Researcher: The surface this nanobody covers is a patch of loops, strands and a short helix on a Rieske (2Fe-2S) protein from the Bacteroidota/Chlorobiota group. Residues are numbered sequentially along each chain, not by an antibody scheme.

Target: MMNEATQKLCKVTELHESEGKRFIVNGEDIAVFKVGEKIHAIGNICPHQHAAAIYTGFIEDGHVYCPIHGWRFDLETGQKDSGNRGLKIYPVEIKNGHVWVTVENEEPHWKW

Starting binder: EVQLVESGGGLVQAGGSLRLSCVASGINLSKNMTAWYRQPPGNERDWVATIVKGHTFYADSVKGRFTVSRDNAKNTLYLQMNSLEPEDTATYYCWDFKGKIWGQGTLVTVSS

Predicted structure:
């Protein structure tokens, strides 16, 4: 690395169409999906029960369905269909056949 | 044609148990996200439990009392309901997220 905000996750070939993989990156629980030519990194904690469930979800029409209540979230925006609660979206980059994710660390305001 | 057929409902006293079945035809449940929902009289359908890829998830109101399972050889989803309460009275439906169909439902009535 690189700065601590950007980490290599896996080879692109380890991601299978519409199947999620779970990663813990800088303390953040992240679900990663390959959908067509795009790779998405989205928050893995479902807001209902605060459970690490999104990576198990069903993918359809650019959305992931959480197995808890069947809520669905847009893979590009993280927004729930009809509500304000959403999931965080993480920047993804492909380099030399590998998937990289950026999880930004904020500097403590008290440290100056 | 894709069909889901629920069965096993009936009248039971509080504290009792029932096992519901949902037999699928025209679709293979083995790797799908499949769920039980219930509709209490005069109310909207509520999520009960989901099974996907060997993971199970439950509504808070049924945790520890209900168990969802699947028999892939019989293409059948089950809901084992223990320690039933009058508030569990509802028509129970199975739902397959890929097939996007409901069954006809099976009525469970829990008496005091």
């Amino acid at each position: 690395m690189m700065n601590e905000a950007t980490q290599k996750l896996c080879k692109v070939t380890e991601l299978h169409e519409s199947e999620g993989k779970r990663f813990i990156v800088n303390g953040e629980d992240i679900a990663v999906f390959k959908v067509g030519e795009k790779i998405h990194a989205i928050g893995n904690i479902c807001p209902h029960q605060h459970a690490a469930a999104i990576y198990t979800g069903f993918i359809e029409d650019g959305h992931v369905y959480c197995p808890i209540h069947g809520w669905r979230f847009d893979l590009e925006t993280g927004q729930k269909d009809s509500g304000n609660r959403g999931l965080k979206i993480y920047p993804v980059e492909i380099k030399n056949g590998h998937v990289w994710v950026t999880v930004e660390n904020e500097e403590p305001h008290w440290k100056w | 044609e894709v069909q889901l057929v629920e069965s096993g409902g009936g009248l039971v006293q509080a504290g009792g148990s029932l096992r519901l079945s949902c037999v699928a035809s025209g679709i293979n449940l083995s790797k799908n996200m499949t769920a039980w929902y219930r509709q209490p009289p005069g109310n909207e359908r509520d999520w009960v439990a989901t099974i996907v890829k060997g993971h199970t998830f439950y509504a808070d109101s049924v945790k520890g009392r209900f168990t969802v399972s699947r028999d892939n050889a019989k293409n059948t989803l089950y809901l084992q309901m223990n320690s039933l309460e009058p508030e569990d009275t509802a028509t129970y439906y199975c739902w397959d997220f890929k097939g996007k169909i409901w069954g006809q439902g099976t009525l469970v009535t829990v008496s005091s």

How do they meet?

Modeller: All the structures and binding changes here are computed, not measured. The binder's CDR2 lies over target A53, T56, P67 and I68, with framework W47 against target I68 and H69. M33 in CDR1 rests on target G57, F58 and P67, while CDR3 reaches target F58, E60, Y65 and G70.

Researcher: The first step makes K53R and F57W in CDR2. How does binding shift, if at all?

Modeller: It is predicted to shift upward. Binder K53 only grazes the target, whereas R53 hydrogen-bonds to the backbone of target T56. W57 keeps the phenylalanine's packing on target A53, P67 and I68, and adds packing and a hydrogen bond at T56, plausibly because indole is larger and carries a donor. Binder V52 and H55 also gain contacts. Neither substitution can take sole credit, and both enter the running best.

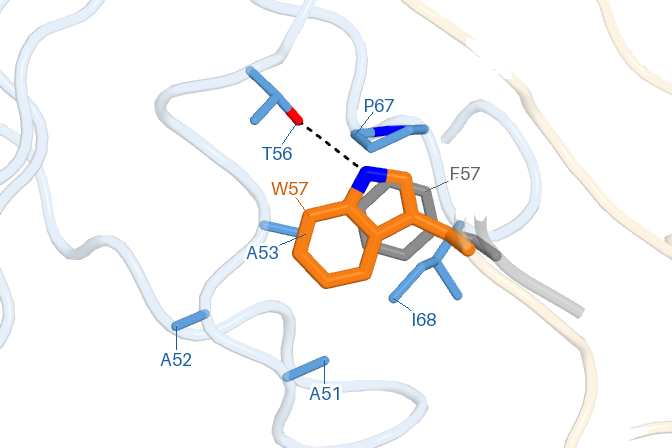
Binder F57W beside target A53, T56, P67 and I68, with the old side chain gray, the new one orange and target residues blue. Here and below, any dashes link polar atoms that lie close in one sampled model; a bond that most other predictions lack is treated as absent in the text.

Researcher: Does K100Q, in CDR3, weaken the interaction?

Modeller: Yes, the predicted interaction weakens. Binder K100 forms a salt bridge with target E60, while neutral glutamine finds no lasting contact. The charge probably matters, and lysine stays.

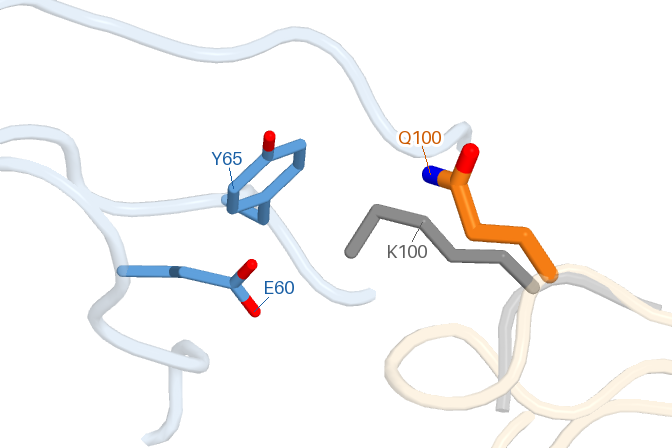
Binder K100Q with target E60 and Y65.

Researcher: Should R53T in CDR2 with F97Y in CDR3 bind worse than the running best?

Modeller: No, it should bind about the same. T53 gives up the hydrogen bond to the backbone of target T56, and Y97 stays against target Y65 and G70 but leaves F58. Those contacts may be dispensable here, or the substitutions may offset each other. Neither is kept.

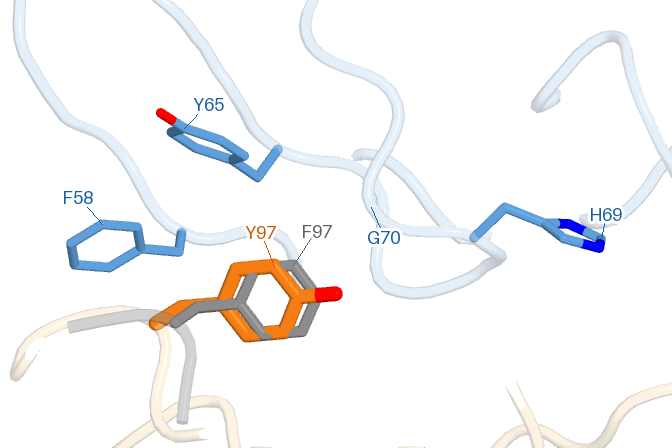
Binder F97Y near target F58, Y65, H69 and G70.

Researcher: Would R53H with K100L count as affinity-maturing?

Modeller: No, predicted affinity erodes sharply. Binder H53 merely brushes target S18, T56 and G57, losing the arginine's hydrogen bond, and leucine cannot pair with target E60. The backbone hydrogen bond from binder Y58 to target Q49 also disappears. The lost charge pair likely contributes, as with K100Q, but the shares are unclear. Both are dropped.

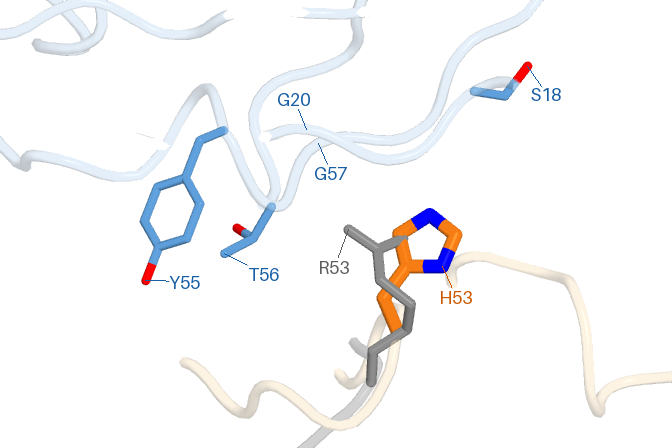
Binder R53H near target S18, G20, Y55, T56 and G57.

Researcher: Do Y58F and A59L, in CDR2, cost us anything?

Modeller: No, binding is expected to hold. Binder Y58's backbone hydrogen bond and A59's faint touch, both with target Q49, vanish, and the new residues make no stable contact. This edge seems to contribute little. The running best stands.

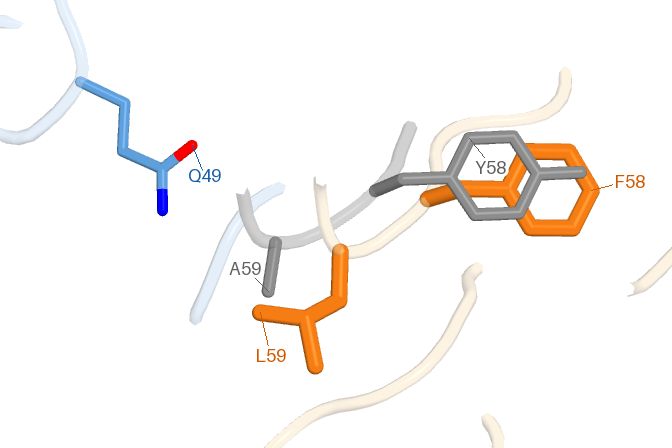
Binder Y58F and A59L beside target Q49.

Researcher: How do H55F in CDR2 and F97T and K98R in CDR3 affect the bound state?

Modeller: The modelled bound state is stabilised. Binder F55 packs on target Y55 and T56 as histidine does, but with a more hydrophobic ring. The smaller T97 keeps target F58 and Y65 while releasing G70. R98 still lies on target F58 and adds a salt bridge to E60. Elsewhere, binder R53 gains a hydrogen bond to the backbone of target G57, and binder Y58 loses its bond to target Q49. The added charge pair is a plausible cause, though it isn't isolated. All three join the running best.

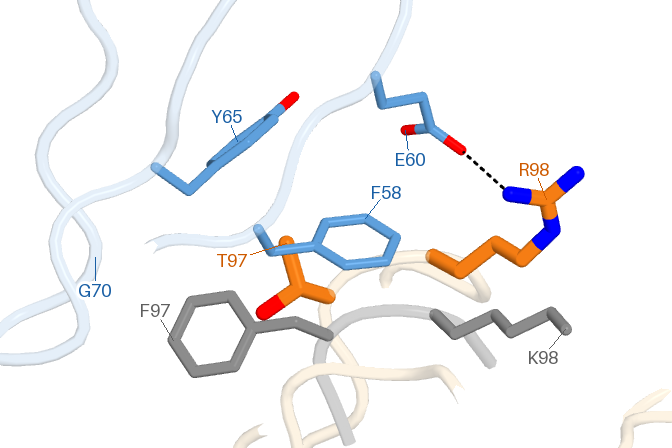
Binder F97T and K98R with target F58, E60, Y65 and G70.

Researcher: Which way does binding shift with T50R and F55Y in CDR2, plus T97V?

Modeller: Steeply downward in the prediction, with no reliable bound arrangement. In the running best, binder T50 packs on target P67 and hydrogen-bonds to its backbone, a snug site that arginine may overfill. The substitutions at 55 and 97 could also disturb packing, but there are no trustworthy new contacts to judge by. None is kept.

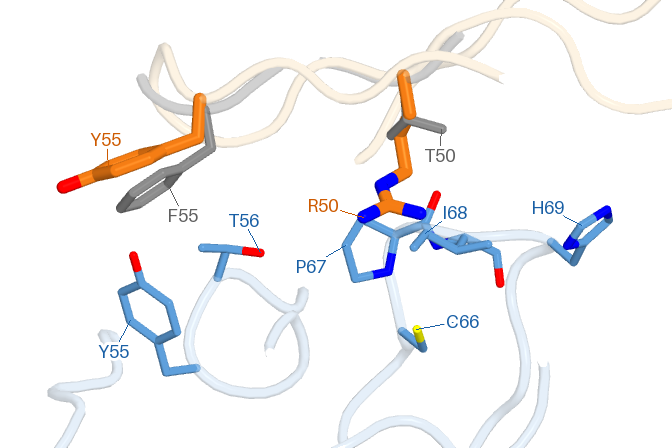
Binder T50R and F55Y, laid onto the earlier design's pose, with target Y55, T56, P67 and I68.

Researcher: Do N32F in CDR1 and T50I and V52L in CDR2 weaken the interaction?

Modeller: Yes, the predicted interaction is far weaker, and the binder's placement is uncertain. Isoleucine lacks the hydroxyl that binder T50 can offer target P67. The other substitutions add bulk where binder N32 skims target F58 and binder V52 rests on target T56. Crowding or the missing hydroxyl could be responsible, and all three are discarded.

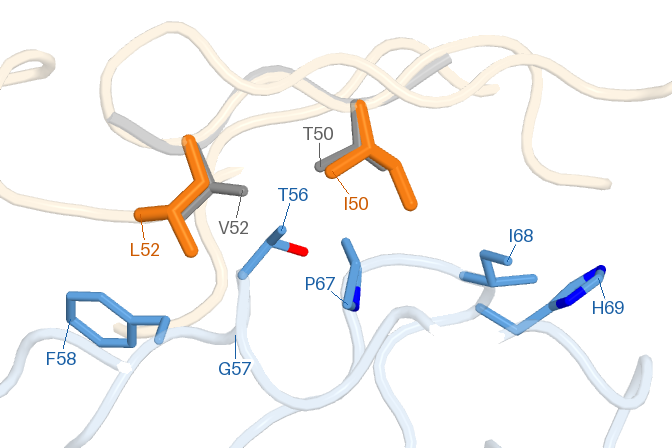
Binder V52L and T50I, laid onto the earlier design's pose, with target T56, G57, F58, P67 and I68.

Researcher: Should T50V, F55N and T97V together bind worse than the running best?

Modeller: Yes, they should bind much worse. Binder V50 loses the hydrogen bond to target P67 and hardly reaches it. N55 trades ring packing for a hydrogen bond to target Y55, and V97 leaves target Y65, only skimming F58 and P67. Binder M33 loses target Y65 and C66. Binder V52 gains target P67, and R53 swaps its hydrogen bond to target T56 for packing there and a salt bridge to E19, evidently without compensating. Valine is nearly threonine's shape, which hints that the hydroxyls matter, though F55N confounds this. Nothing carries forward.

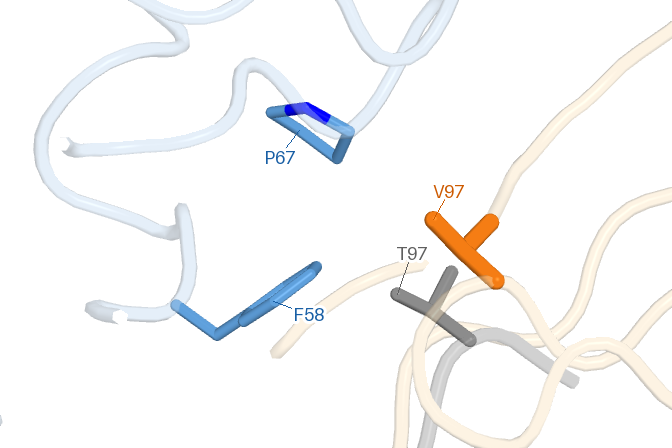
Binder T97V near target F58 and P67, with the old binder laid onto the new pose.

Researcher: Would T50D with F55N mature affinity?

Modeller: No, expected affinity falls heavily, and no dependable pose emerges. Aspartate would put a charge, and no donor, where binder T50 meets the backbone of target P67. Asparagine removes the ring lying on target Y55 and T56. Either could be harmful, and neither is kept.

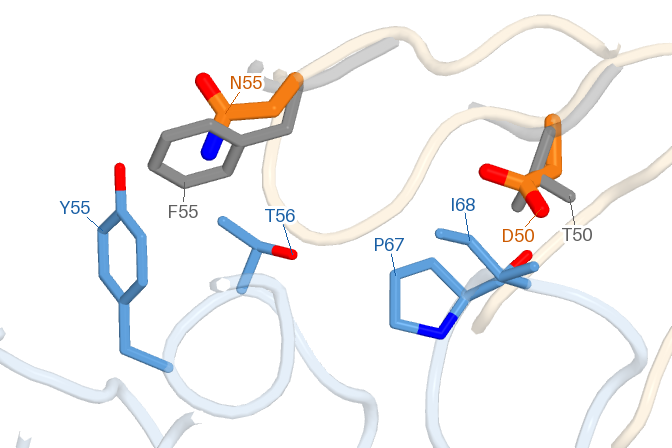
Binder T50D and F55N, laid onto the earlier design's pose, with target Y55, T56, P67 and I68.

Researcher: Do V52L and R53T cost us binding?

Modeller: Yes, much of the predicted binding is lost, without a convincing pose. In the running best, binder V52 sits on target T56, while R53 lies against target E19 and hydrogen-bonds to the backbone of Y55, T56 and G57. R53T is tolerated in the third step, and both variants with V52L lose their pose, so leucine is suspect. However, the arginine now has more contacts to lose. Both are dropped.

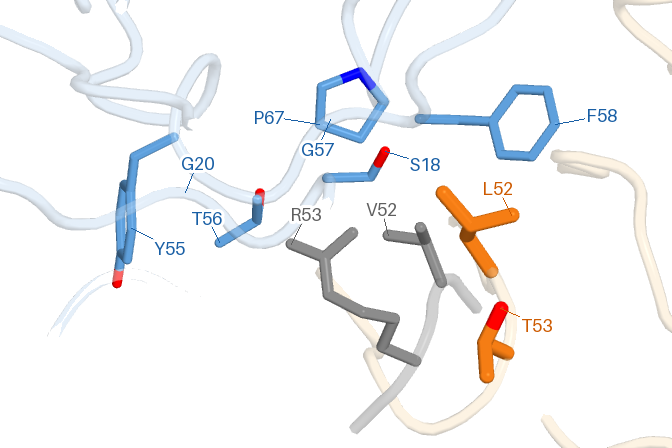
Binder R53T and V52L near target S18, Y55, T56, G57, F58 and P67.

Researcher: What does K100H do to the bound state?

Modeller: It is predicted to destabilise it. Binder H100 packs on target Y65 but gives up the salt bridge to E60. Histidine is shorter and mostly neutral, so the result fits glutamine and leucine in suggesting that this position needs a long, positive side chain. Lysine stays.

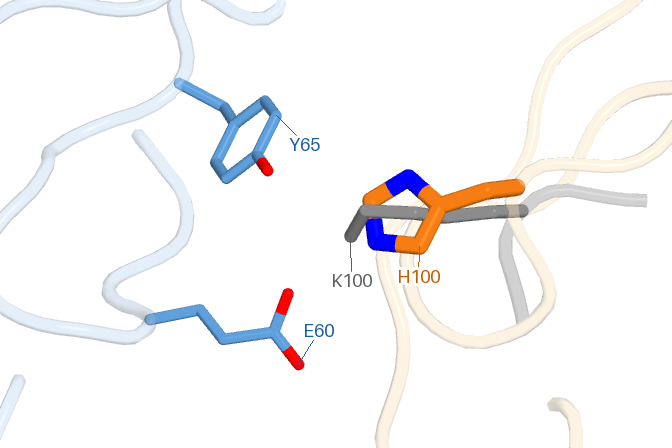
Binder K100H with target E60 and Y65.

Researcher: How does binding shift with N32T, in CDR1?

Modeller: The computed shift is upward. Asparagine and threonine both make only glancing contact with target F58, so the contacts don't explain it. A β-branched residue might steady the loop beside binder M33, but that is conjecture. N32T joins the running best.

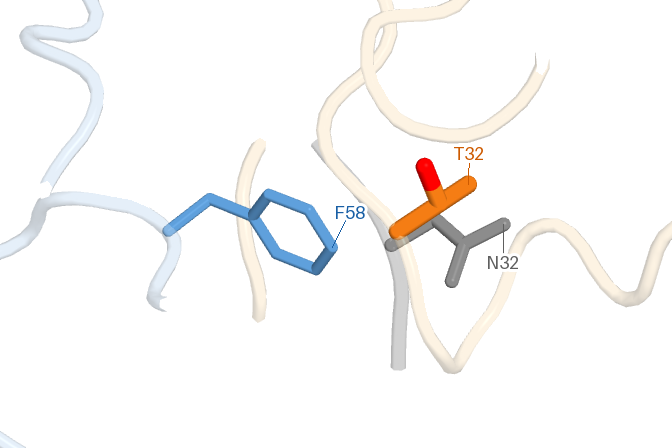
Binder N32T beside target F58.

Researcher: Does W57Y weaken the interaction?

Modeller: Yes, it is modelled as weaker. Binder Y57 keeps the packing on target A53, T56 and P67 and the hydrogen bond to T56, and even adds I68. Farther away, binder K100 loses its salt bridge to target E60. The local contacts don't account for the decline, though the broader indole may seat the binder better. Tryptophan stays.

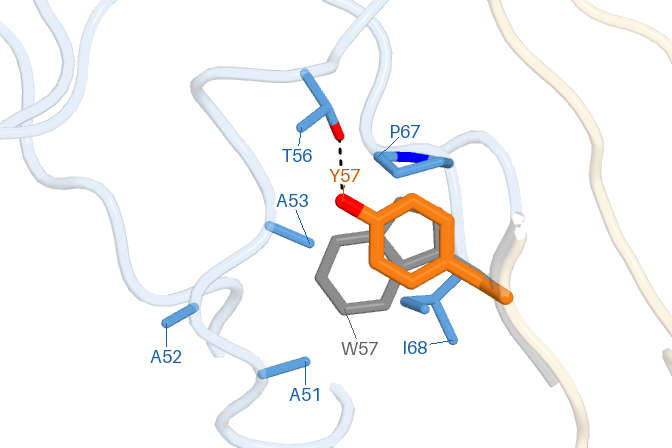
Binder W57Y with target A53, T56, P67 and I68.

Researcher: Should T34M in CDR1 with G99S in CDR3 bind worse than the running best?

Modeller: Yes, it should bind worse. Neither position holds a contact before or after, but binder K100 loses its salt bridge to target E60. The effect is presumably indirect, perhaps because glycine allows a backbone shape that serine disfavors. Neither is kept.

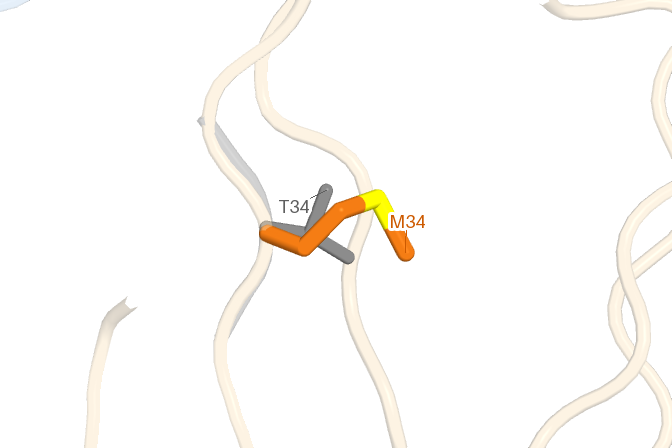
Binder T34M, with no target residue close enough to be drawn.

Researcher: Is G54E, in CDR2, affinity-maturing?

Modeller: No, predicted affinity stays flat. Neither glycine nor glutamate engages the target. Neighboring binder R53 loses its hydrogen bond to the backbone of target G57, at no evident cost. The running best is unchanged.

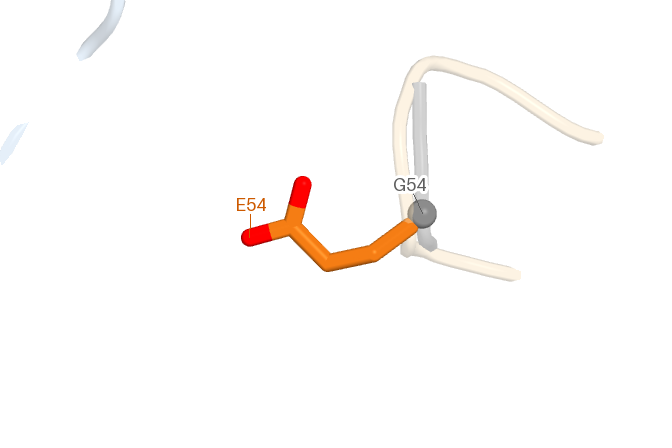
Binder G54E, with no target residue near enough to show.

Researcher: Does N28I, in CDR1, cost anything?

Modeller: No, computed binding holds. Binder position 28 has no stable contact with either side chain, so the added hydrophobic surface apparently has nothing to pack on. It isn't adopted.

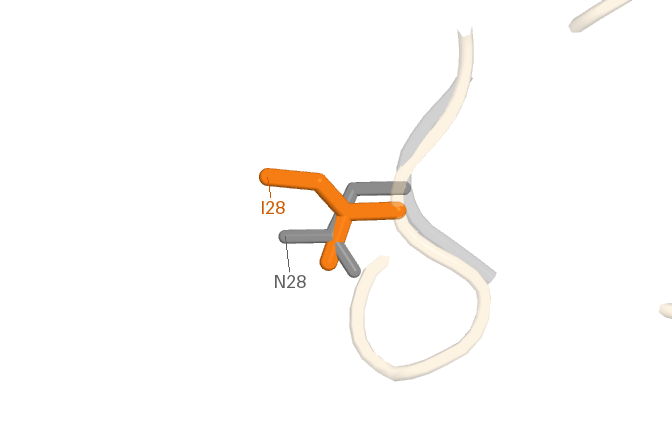
Binder N28I, with no target residue close enough to be drawn.

Researcher: How do N28I and T34M together affect the bound state?

Modeller: Its predicted stability is essentially unaltered, and neither residue engages the target. Binder T97 leaves target F58 and K100 loses its salt bridge, while R98 gains packing on target E60, which may compensate. The lysine's bridge therefore doesn't decide every outcome. Tolerance of T34M here also points to G99S in the earlier decline, although G99S never appears alone. Neither substitution is kept.

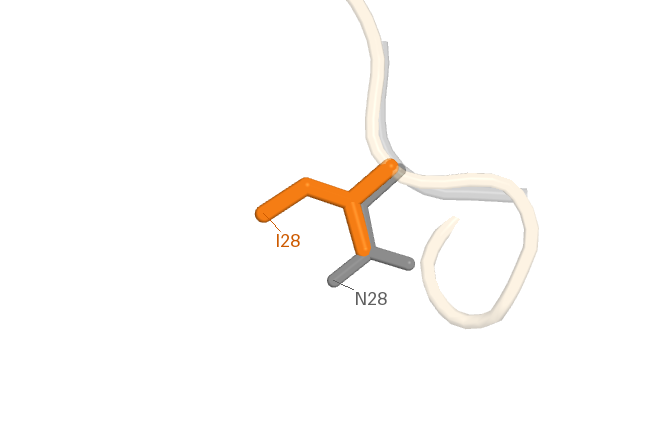
Binder N28I, with no target residue near enough to show.

Researcher: Which design is best overall?

Modeller: The one carrying N32T, K53R, H55F, F57W, F97T and K98R. It is predicted to bind far better than the start, with moderate confidence in its interface.

Final binder: EVQLVESGGGLVQAGGSLRLSCVASGINLSKTMTAWYRQPPGNERDWVATIVRGFTWYADSVKGRFTVSRDNAKNTLYLQMNSLEPEDTATYYCWDTRGKIWGQGTLVTVSS

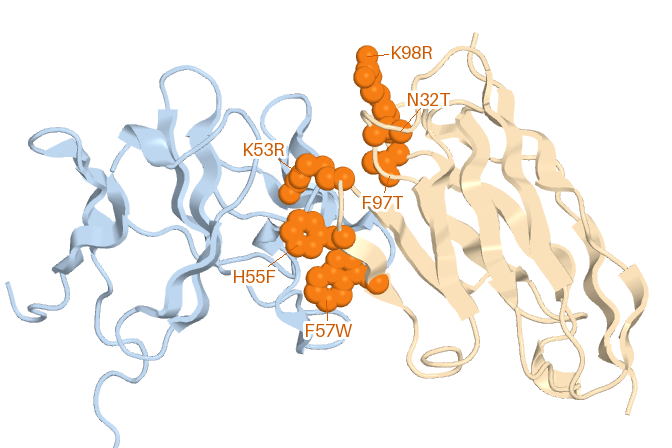
The whole final complex, with the target pale blue, the binder pale orange and side chains that differ from the start as orange spheres.

Researcher: What does this target want from a binder?

Modeller: The predictions favor close packing around target P67, I68 and H69, supplied by binder M33, Y37, W47 and T50. Position 50 seems to need a small hydrogen-bond donor: every variant replacing its threonine fares far worse, although all carry other substitutions.

Along target A53 to F58, they favor tryptophan over tyrosine at binder 57, along with phenylalanine at 55, a compact valine at 52 and an arginine at 53 that reaches the target backbone. Target E60 suits positive charge from binder R98 and K100, with T97 packing on target F58 and Y65. Threonine is preferred at binder 32, for reasons the contacts don't reveal.

The predictions argue against removing the charge at binder 100, and more tentatively against replacing T50, enlarging V52, putting asparagine at 55 or losing G99. The substitutions tried at binder 28, 54, 58 and 59 offer no expected gain.